# Nanobody substitutions against a VPS37 domain protein

Our target was a VPS37 C-terminal domain-containing protein from Aphanomyces astaci, or possibly one domain of it: MHVESNLGYEAQLAPLQSDVQSLKQQLHQAQESLHAKQTQQRQALVHFQAEPLVARVAQAADEADEASEEIAARFTNGEIDVSQFVTEFLPTRKLYHLRTTKVDRFTKP

Our starting binder was this nanobody: EVQLVESGGGLVQAGGSLRLSCVASGIDLDLDLMAWYRQPPGNERDWVATILDDVTGYADSVKGRFTVSRDNAKNTLYLQMNSLEPEDTATYYCWDGFEEIWGQGTLVTVSS

The two are predicted to dock like this:
């Protein structure tokens, strides 16, 4: 009698315990999926918000490139000496490369 | 390891000002796309400001009041917040968009 009653209760509990575990797993999986979608949404919003800024940085890189070419032409024409050339060209060329690198990192994920 | 550590949050009266700092380690802030976000109590995390190179962008709700900037020598990102309103109450987060790393956040409370 007592043994049969215990077996009856275990038969009633086992399906419920299985259902609880299944629901916990489903909840965990839903939580993981929600976090992944939120991350994707955030990344897409940041990309969209950054596009106009990146375009402005790309324009600034082009301006630095043009400025460095003008300095090089002045040196080639004999208008400035080597010391002036180094002082003006190297910082301008560095800005060009740094800005180009920043634009490339954004556009080439 | 890349880390971002925010500071400068606190309690301030409406109309007041605060400057938040985000000190970076393991990266060069000058090379990265950096942003500030905020999460009001019980709400989603909202975009505040972004900086790449020396170009900046702002959410409409903060334009003219907030300024994002960098100090490359200190590898630190700043958010200068002026004319604060109670609606600016939130936890503020620094974010590196290339490394996809968040800071721990700093709480700003604006009382009326």
């Amino acid at each position: 009698m007592h043994v049969e009653s215990n077996l009856g209760y275990e038969a009633q509990l086992a399906p419920l315990q299985s259902d609880v575990q299944s629901l916990k797993q489903q909840l965990h999986q839903a939580q993981e999926s929600l976090h992944a979608k939120q991350t994707q949404q955030r990344q897409a919003l940041v990309h969209f918000q950054a596009e106009p800024l990146v375009a402005r940085v790309a324009q600034a890189a082009d301006e630095a490139d043009e400025a460095s070419e003008e300095i090089a032409a002045r040196f080639t024409n004999g208008e400035i000496d080597v010391s002036q050339f180094v002082t003006e060209f190297l910082p301008t060329r560095k800005l060009y490369h740094l800005r180009t690198t920043k634009v490339d990192r954004f556009t080439k994920p | 390891e890349v880390q971002l550590v925010e500071s400068g949050g606190g309690l301030v009266q409406a109309g007041g000002s605060l400057r938040l700092s985000c000190v970076a380690s393991g990266i060069d802030l000058d090379l990265d796309l950096m942003a500030w976000y905020r999460q009001p109590p019980g709400n989603e995390r909202d975009w505040v400001a972004t900086i790449l190179d020396d170009v900046t962008g702002y959410a409409d709700s903060v334009k003219g009041r907030f300024t994002v900037s960098r100090d490359n020598a200190k590898n630190t990102l700043y958010l200068q917040m002026n004319s604060l309103e109670p609606e600016d109450t939130a936890t503020y987060y620094c974010w590196d968009g290339f490394e996809e790393i968040w800071g721990q956040g700093t709480l700003v409370t604006v009382s009326s």

The site lay on target helices, where hydrophobic V46, A50, L53, V54, V57 and F106 sat alongside basic R56, R99, K102 and R105. Every structure and outcome here was computed, and none was tested experimentally. Numbering is sequential along each chain, not by an antibody scheme. Each mutant was built on, and compared with, the best design so far, which we'll call the template.

## L31V and D53E

Binder L31, in CDR1, grazed target L98, K102 and R105, while D53, in CDR2, formed salt bridges with target R99 and K102. Modeling suggested that, upon L31V and D53E, the binder lost much of its affinity. No reliable pose emerged. Glutamate kept the charge, but its extra length may have misplaced it.

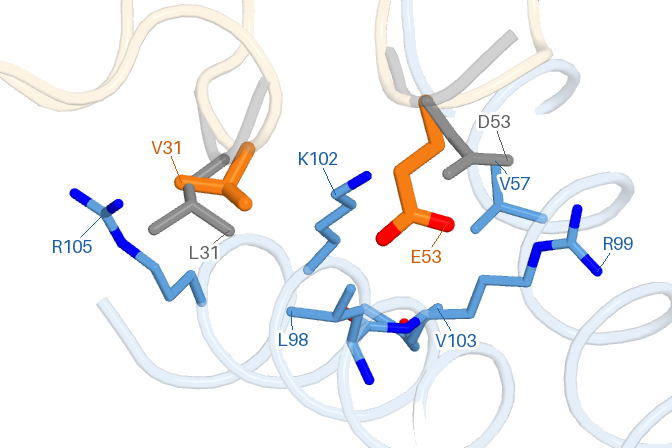
D53E and L31V laid onto the earlier pose, with old side chains gray, new ones orange, and target residues including R99 and K102 blue. Throughout, dashed lines are the polar contacts of just the one model drawn; a bond that most other predictions lack is treated as absent in the text.

## D32Q and L33W

In CDR1, D32 paired with target R105, and L33 rested on target F106. The predicted outcome of D32Q with L33W was a more stable complex. Glutamine only brushed R105, but tryptophan reached target V46, H47 and A50 as well as F106, perhaps outweighing the lost salt bridge. This mutant became the template.

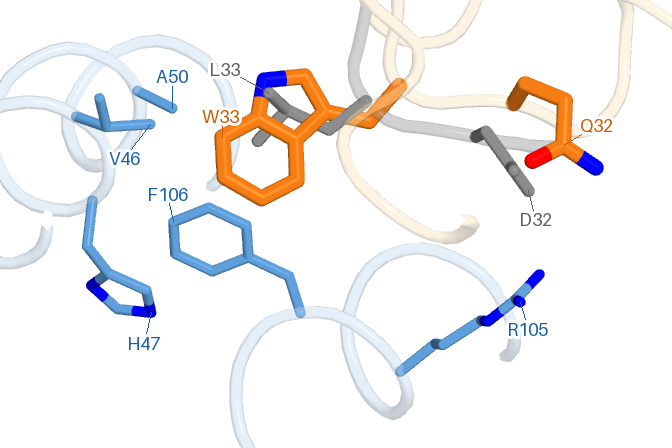
L33W and D32Q with target V46, H47, A50, R105 and F106.

## V55I, T56W, F98E and E99D

In CDR2, V55 lay against target L53, R56 and V57, and T56 made a backbone hydrogen bond to target R56. In CDR3, F98 covered target R105 and F106, and E99 skimmed R105. This mutant seemed, in the model, to bind far less strongly than the template. It had no dependable pose, possibly because a charge replaced the ring against F106.

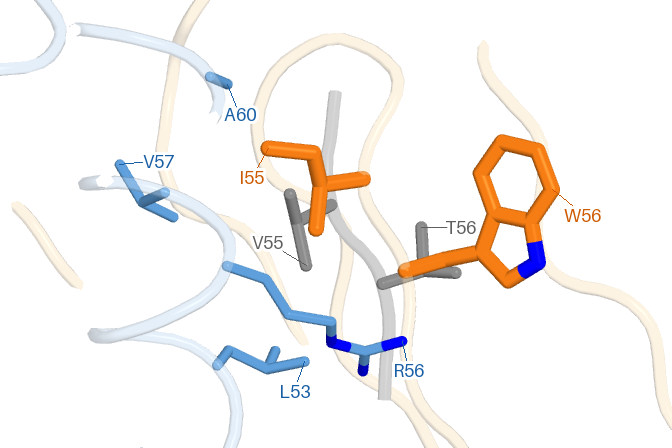
V55I and T56W with target L53, R56 and V57.

## L31F, L52R, G57A and F98L

Binder L52 nestled against target V54, V57 and K102, and F98 against R105 and F106. Binder L31 and G57 made only glancing contacts. Should these four substitutions be made, the model said, recognition would deteriorate sharply. The placement was uncertain, and arginine may have been unwelcome beside two valines and a lysine.

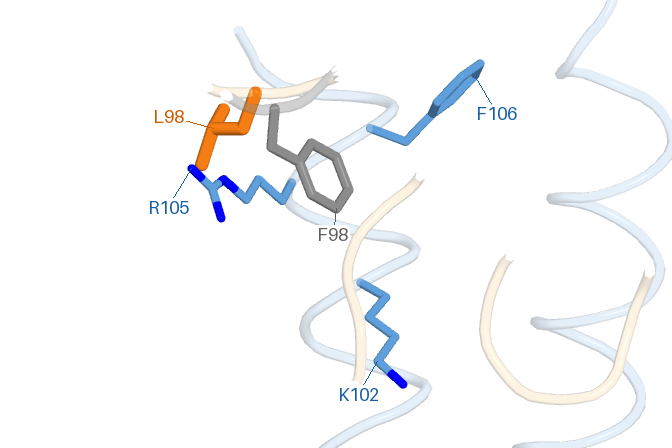
F98L laid onto the earlier pose, with target K102, R105 and F106.

## V55L

Binder V55 touched target L53, R56 and V57. For this binder, V55L was predicted to hinder binding. Leucine kept R56 and V57 but left L53. Despite new contacts elsewhere, binder D30, L52 and D53 lost their respective hydrogen bond, packing and salt bridge with target K102, which may explain the cost in this template.

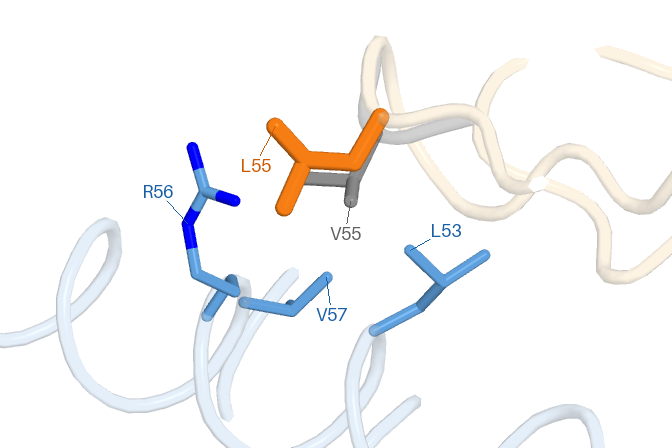
V55L with target L53, R56 and V57.

## T50I, L52F, G57R and F98P

Binder T50 leaned on target L53, which G57 just reached. Binder L52 met target V54, V57 and K102, and F98 met R105 and F106. Modeling suggested a large loss of affinity. With no credible pose, we could only suspect that proline distorted CDR3 or arginine crowded CDR2.

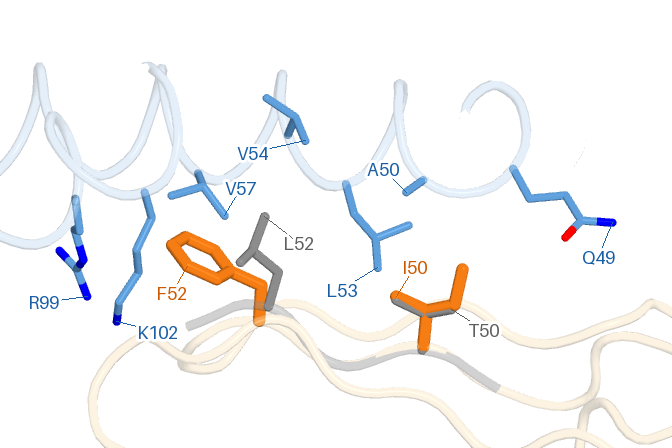
L52F and T50I laid onto the earlier pose, with target L53, V54, V57 and K102.

## L31F, W33L, G97Q and E100K

Binder L31 grazed target L98 and K102, W33 spanned target V46, H47, A50 and F106, and G97 and E100 had no consistent partners. The computed outcome was a stabilized complex, and all four substitutions entered the template.

Binder F31 made a backbone hydrogen bond to target R105, L33 retained A50 and F106, Q97 joined it on F106, and K100 brushed target Q43. Framework W102 picked up target V46, while binder D53 left target V57. The added contacts plausibly compensated for the smaller residue at 33, though no substitution could be credited alone.

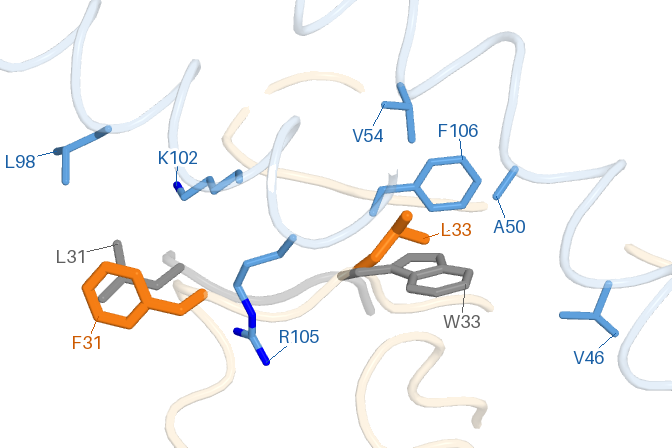
W33L and L31F with target V46, A50, K102, R105 and F106.

## F31Y, I51T, L52R and V55W

Binder F31 hydrogen-bonded to target R105, I51 skimmed target L53, and L52 and V55 flanked target V57. It seemed from the prediction that this mutant bound much more weakly. No pose was convincing. Charge at 52 or bulk at 55 may have disrupted the hydrophobic fit.

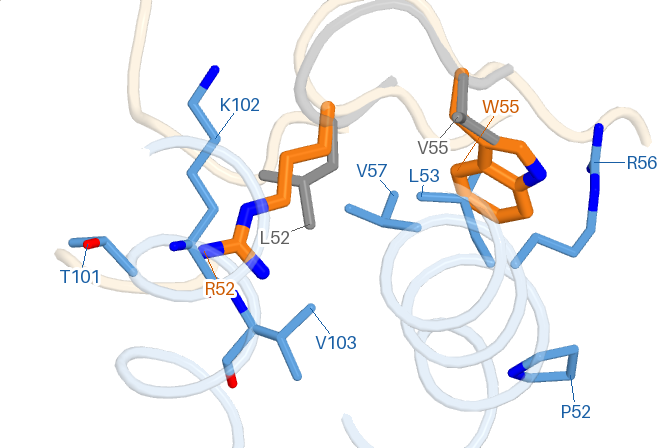
V55W and L52R laid onto the earlier pose, with target L53, R56, V57 and K102.

## Q32D and F98D

Binder Q32 now hydrogen-bonded to target R105, and F98 lay on R105 and F106. With both changed to aspartate, recognition was expected to deteriorate greatly. The model could not place the binder reliably. Nearby positive charge apparently could not make up for the lost ring.

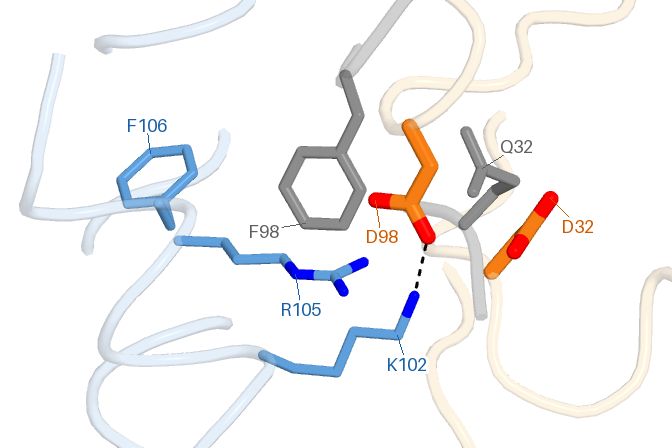
F98D and Q32D with target K102, R105 and F106.

## Q32D, D54G, E99D and K100R

Binder Q32 bonded to target R105, D54 formed a salt bridge with target R99, and E99 and K100 grazed target R105 and Q43, respectively. For this binder, the set was predicted to hinder binding severely. Positions 32, 54 and 99 lost steady contact, and R100 merely brushed target P109. Losing two polar links probably contributed.

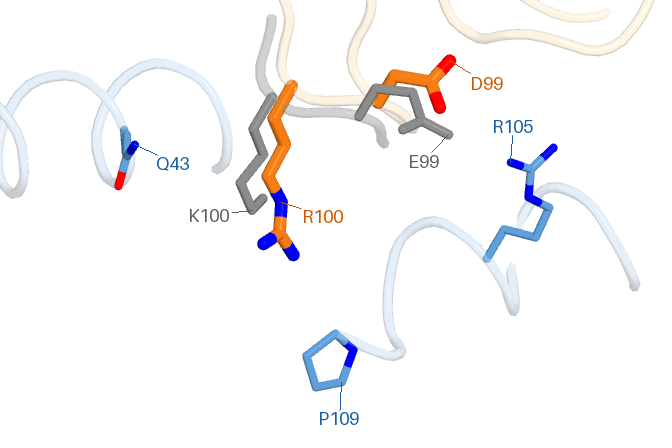
K100R and E99D with target Q43, R105 and P109.

## D53E and F98L

Binder D53 bridged target R99 and K102, and F98 sat against target R105 and F106. Modeling suggested that affinity fell steeply. No trustworthy pose remained. Both substitutions were conservative, so exact length or shape probably mattered at one position or both.

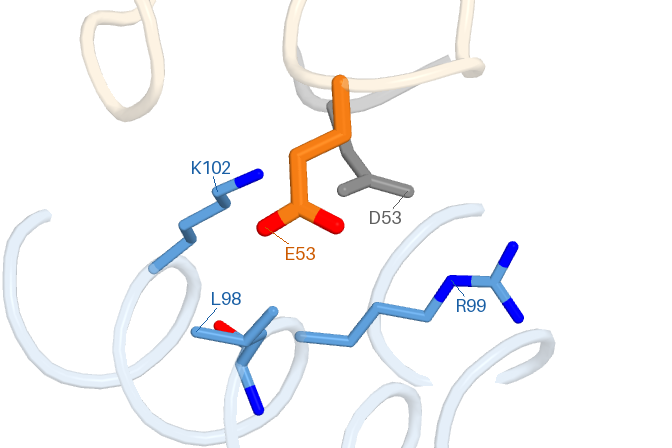
D53E laid onto the earlier pose, with target L98, R99 and K102.

## L52F

Binder L52 contacted target V57 and K102. The predicted outcome of L52F was an essentially unchanged complex, so the template stayed. The ring kept both partners and added target L53 and V54. Evidently there was room for it, but the contacts did not explain why it brought no gain.

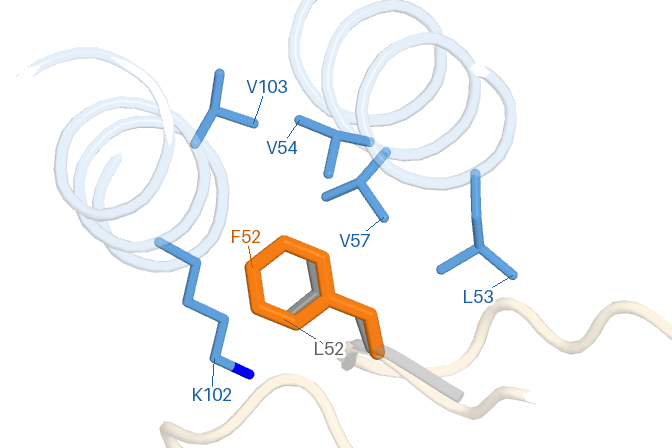
L52F with target L53, V54, V57 and K102.

## Q32D and T50F

Binder Q32 bonded to target R105, and T50 rested on target L53. The modeled mutant seemed to bind far less strongly. It adopted a different pose, with F50 still on L53 and D32 only grazing target K102. The ring may have been too bulky for the earlier arrangement.

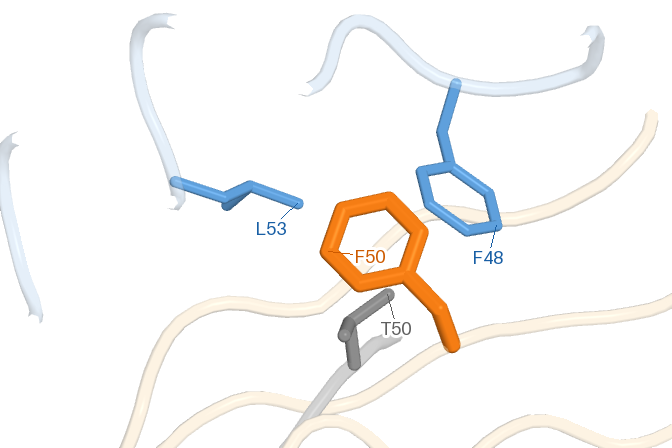
T50F with target F48 and L53.

## F31L, Q32T, T50L and F98V

Binder F31 and Q32 both hydrogen-bonded to target R105, T50 met target L53, and F98 met R105 and F106. Should all four change, the prediction ran, recognition would deteriorate badly. No pose was secure, perhaps because three partners of R105 were altered at once.

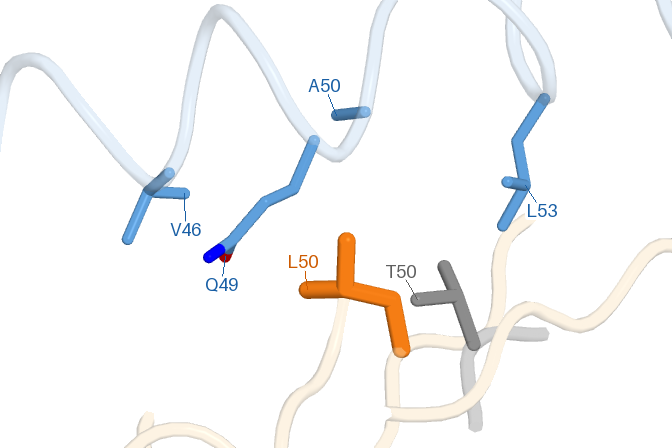
T50L with target V46, Q49, A50 and L53.

## T50V and T56R

Binder T50 touched target L53, and T56 made its backbone hydrogen bond to target R56. For this binder, the pair was computed to hinder binding greatly. The placement was unreliable. Valine removed a hydroxyl, and arginine brought positive charge near target R56, so either could have been responsible.

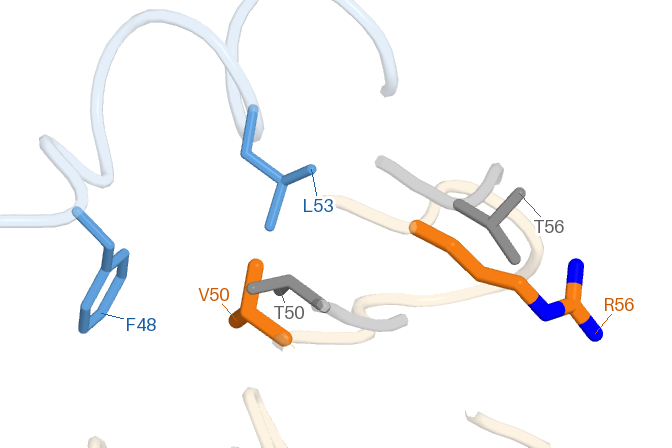
T50V and T56R with target F48 and L53.

## L33Y, L52I, D53Q and T56D

Binder L33 lay on target A50 and F106, and L52 on V57 and K102. Binder D53 paired with target R99 and K102, and T56 bonded to target R56. Modeling suggested that this mutant lost much of its affinity. No firm pose appeared. Neutral glutamine could not form the two salt bridges, one plausible cause.

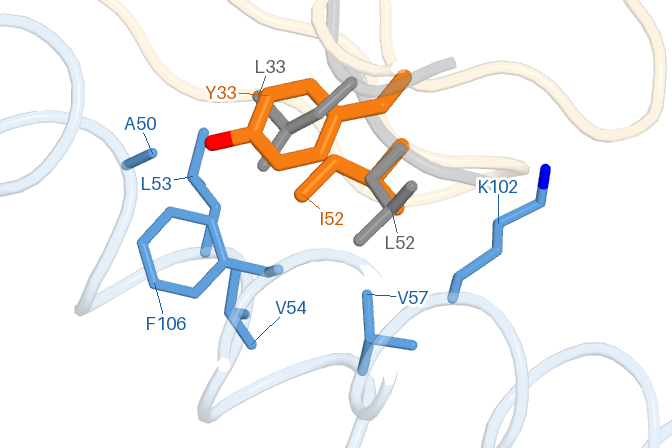
L52I and L33Y with target A50, V57, K102 and F106.

## V55L

Binder V55 still touched target L53, R56 and V57. The predicted outcome of V55L here was a more stable complex, and the substitution was kept. Leucine again held R56 and V57, and framework W102 left target R42. This time the links to target K102 survived, suggesting that leucine's effect depended on the rest of the binder. The contacts did not explain the gain itself.

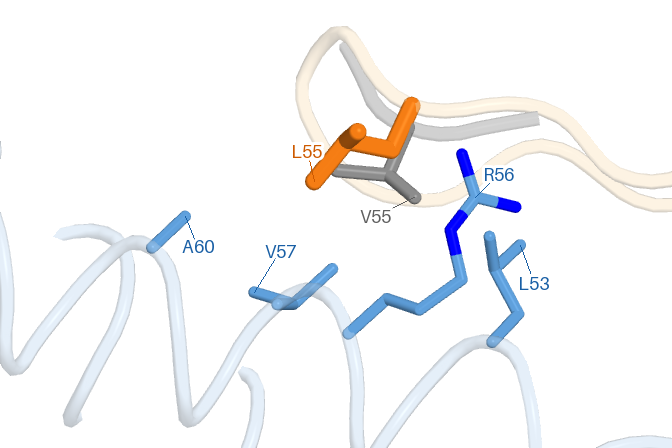
V55L with target L53, R56, V57 and A60.

## What the target wants

That mutant was the best overall, predicted to bind far better than the start, with moderate confidence in its interface. It carried L31F, D32Q, V55L, G97Q and E100K: EVQLVESGGGLVQAGGSLRLSCVASGIDLDFQLMAWYRQPPGNERDWVATILDDLTGYADSVKGRFTVSRDNAKNTLYLQMNSLEPEDTATYYCWDQFEKIWGQGTLVTVSS

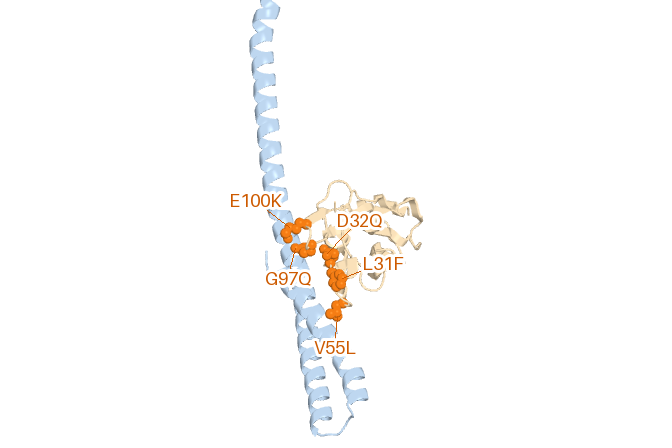
The final complex, with target pale blue, binder pale orange, and side chains differing from the start as orange spheres.

The predictions favored a short acidic residue at binder 53 for target R99 and K102, and hydrogen bonds from binder 30–32 to target K102 and R105. They favored hydrophobic side chains at binder 52 and 55 around target V57, and binder L33, Q97 and F98 around target F106. Binder Y37, W95 and W102 covered target V46, though none was varied.

They argued against replacing binder T50, D53, T56 or F98, putting arginine at 52, or restoring aspartate at 32. Every such mutant fared far worse in the model, but each carried other substitutions, so these were warnings rather than isolated effects.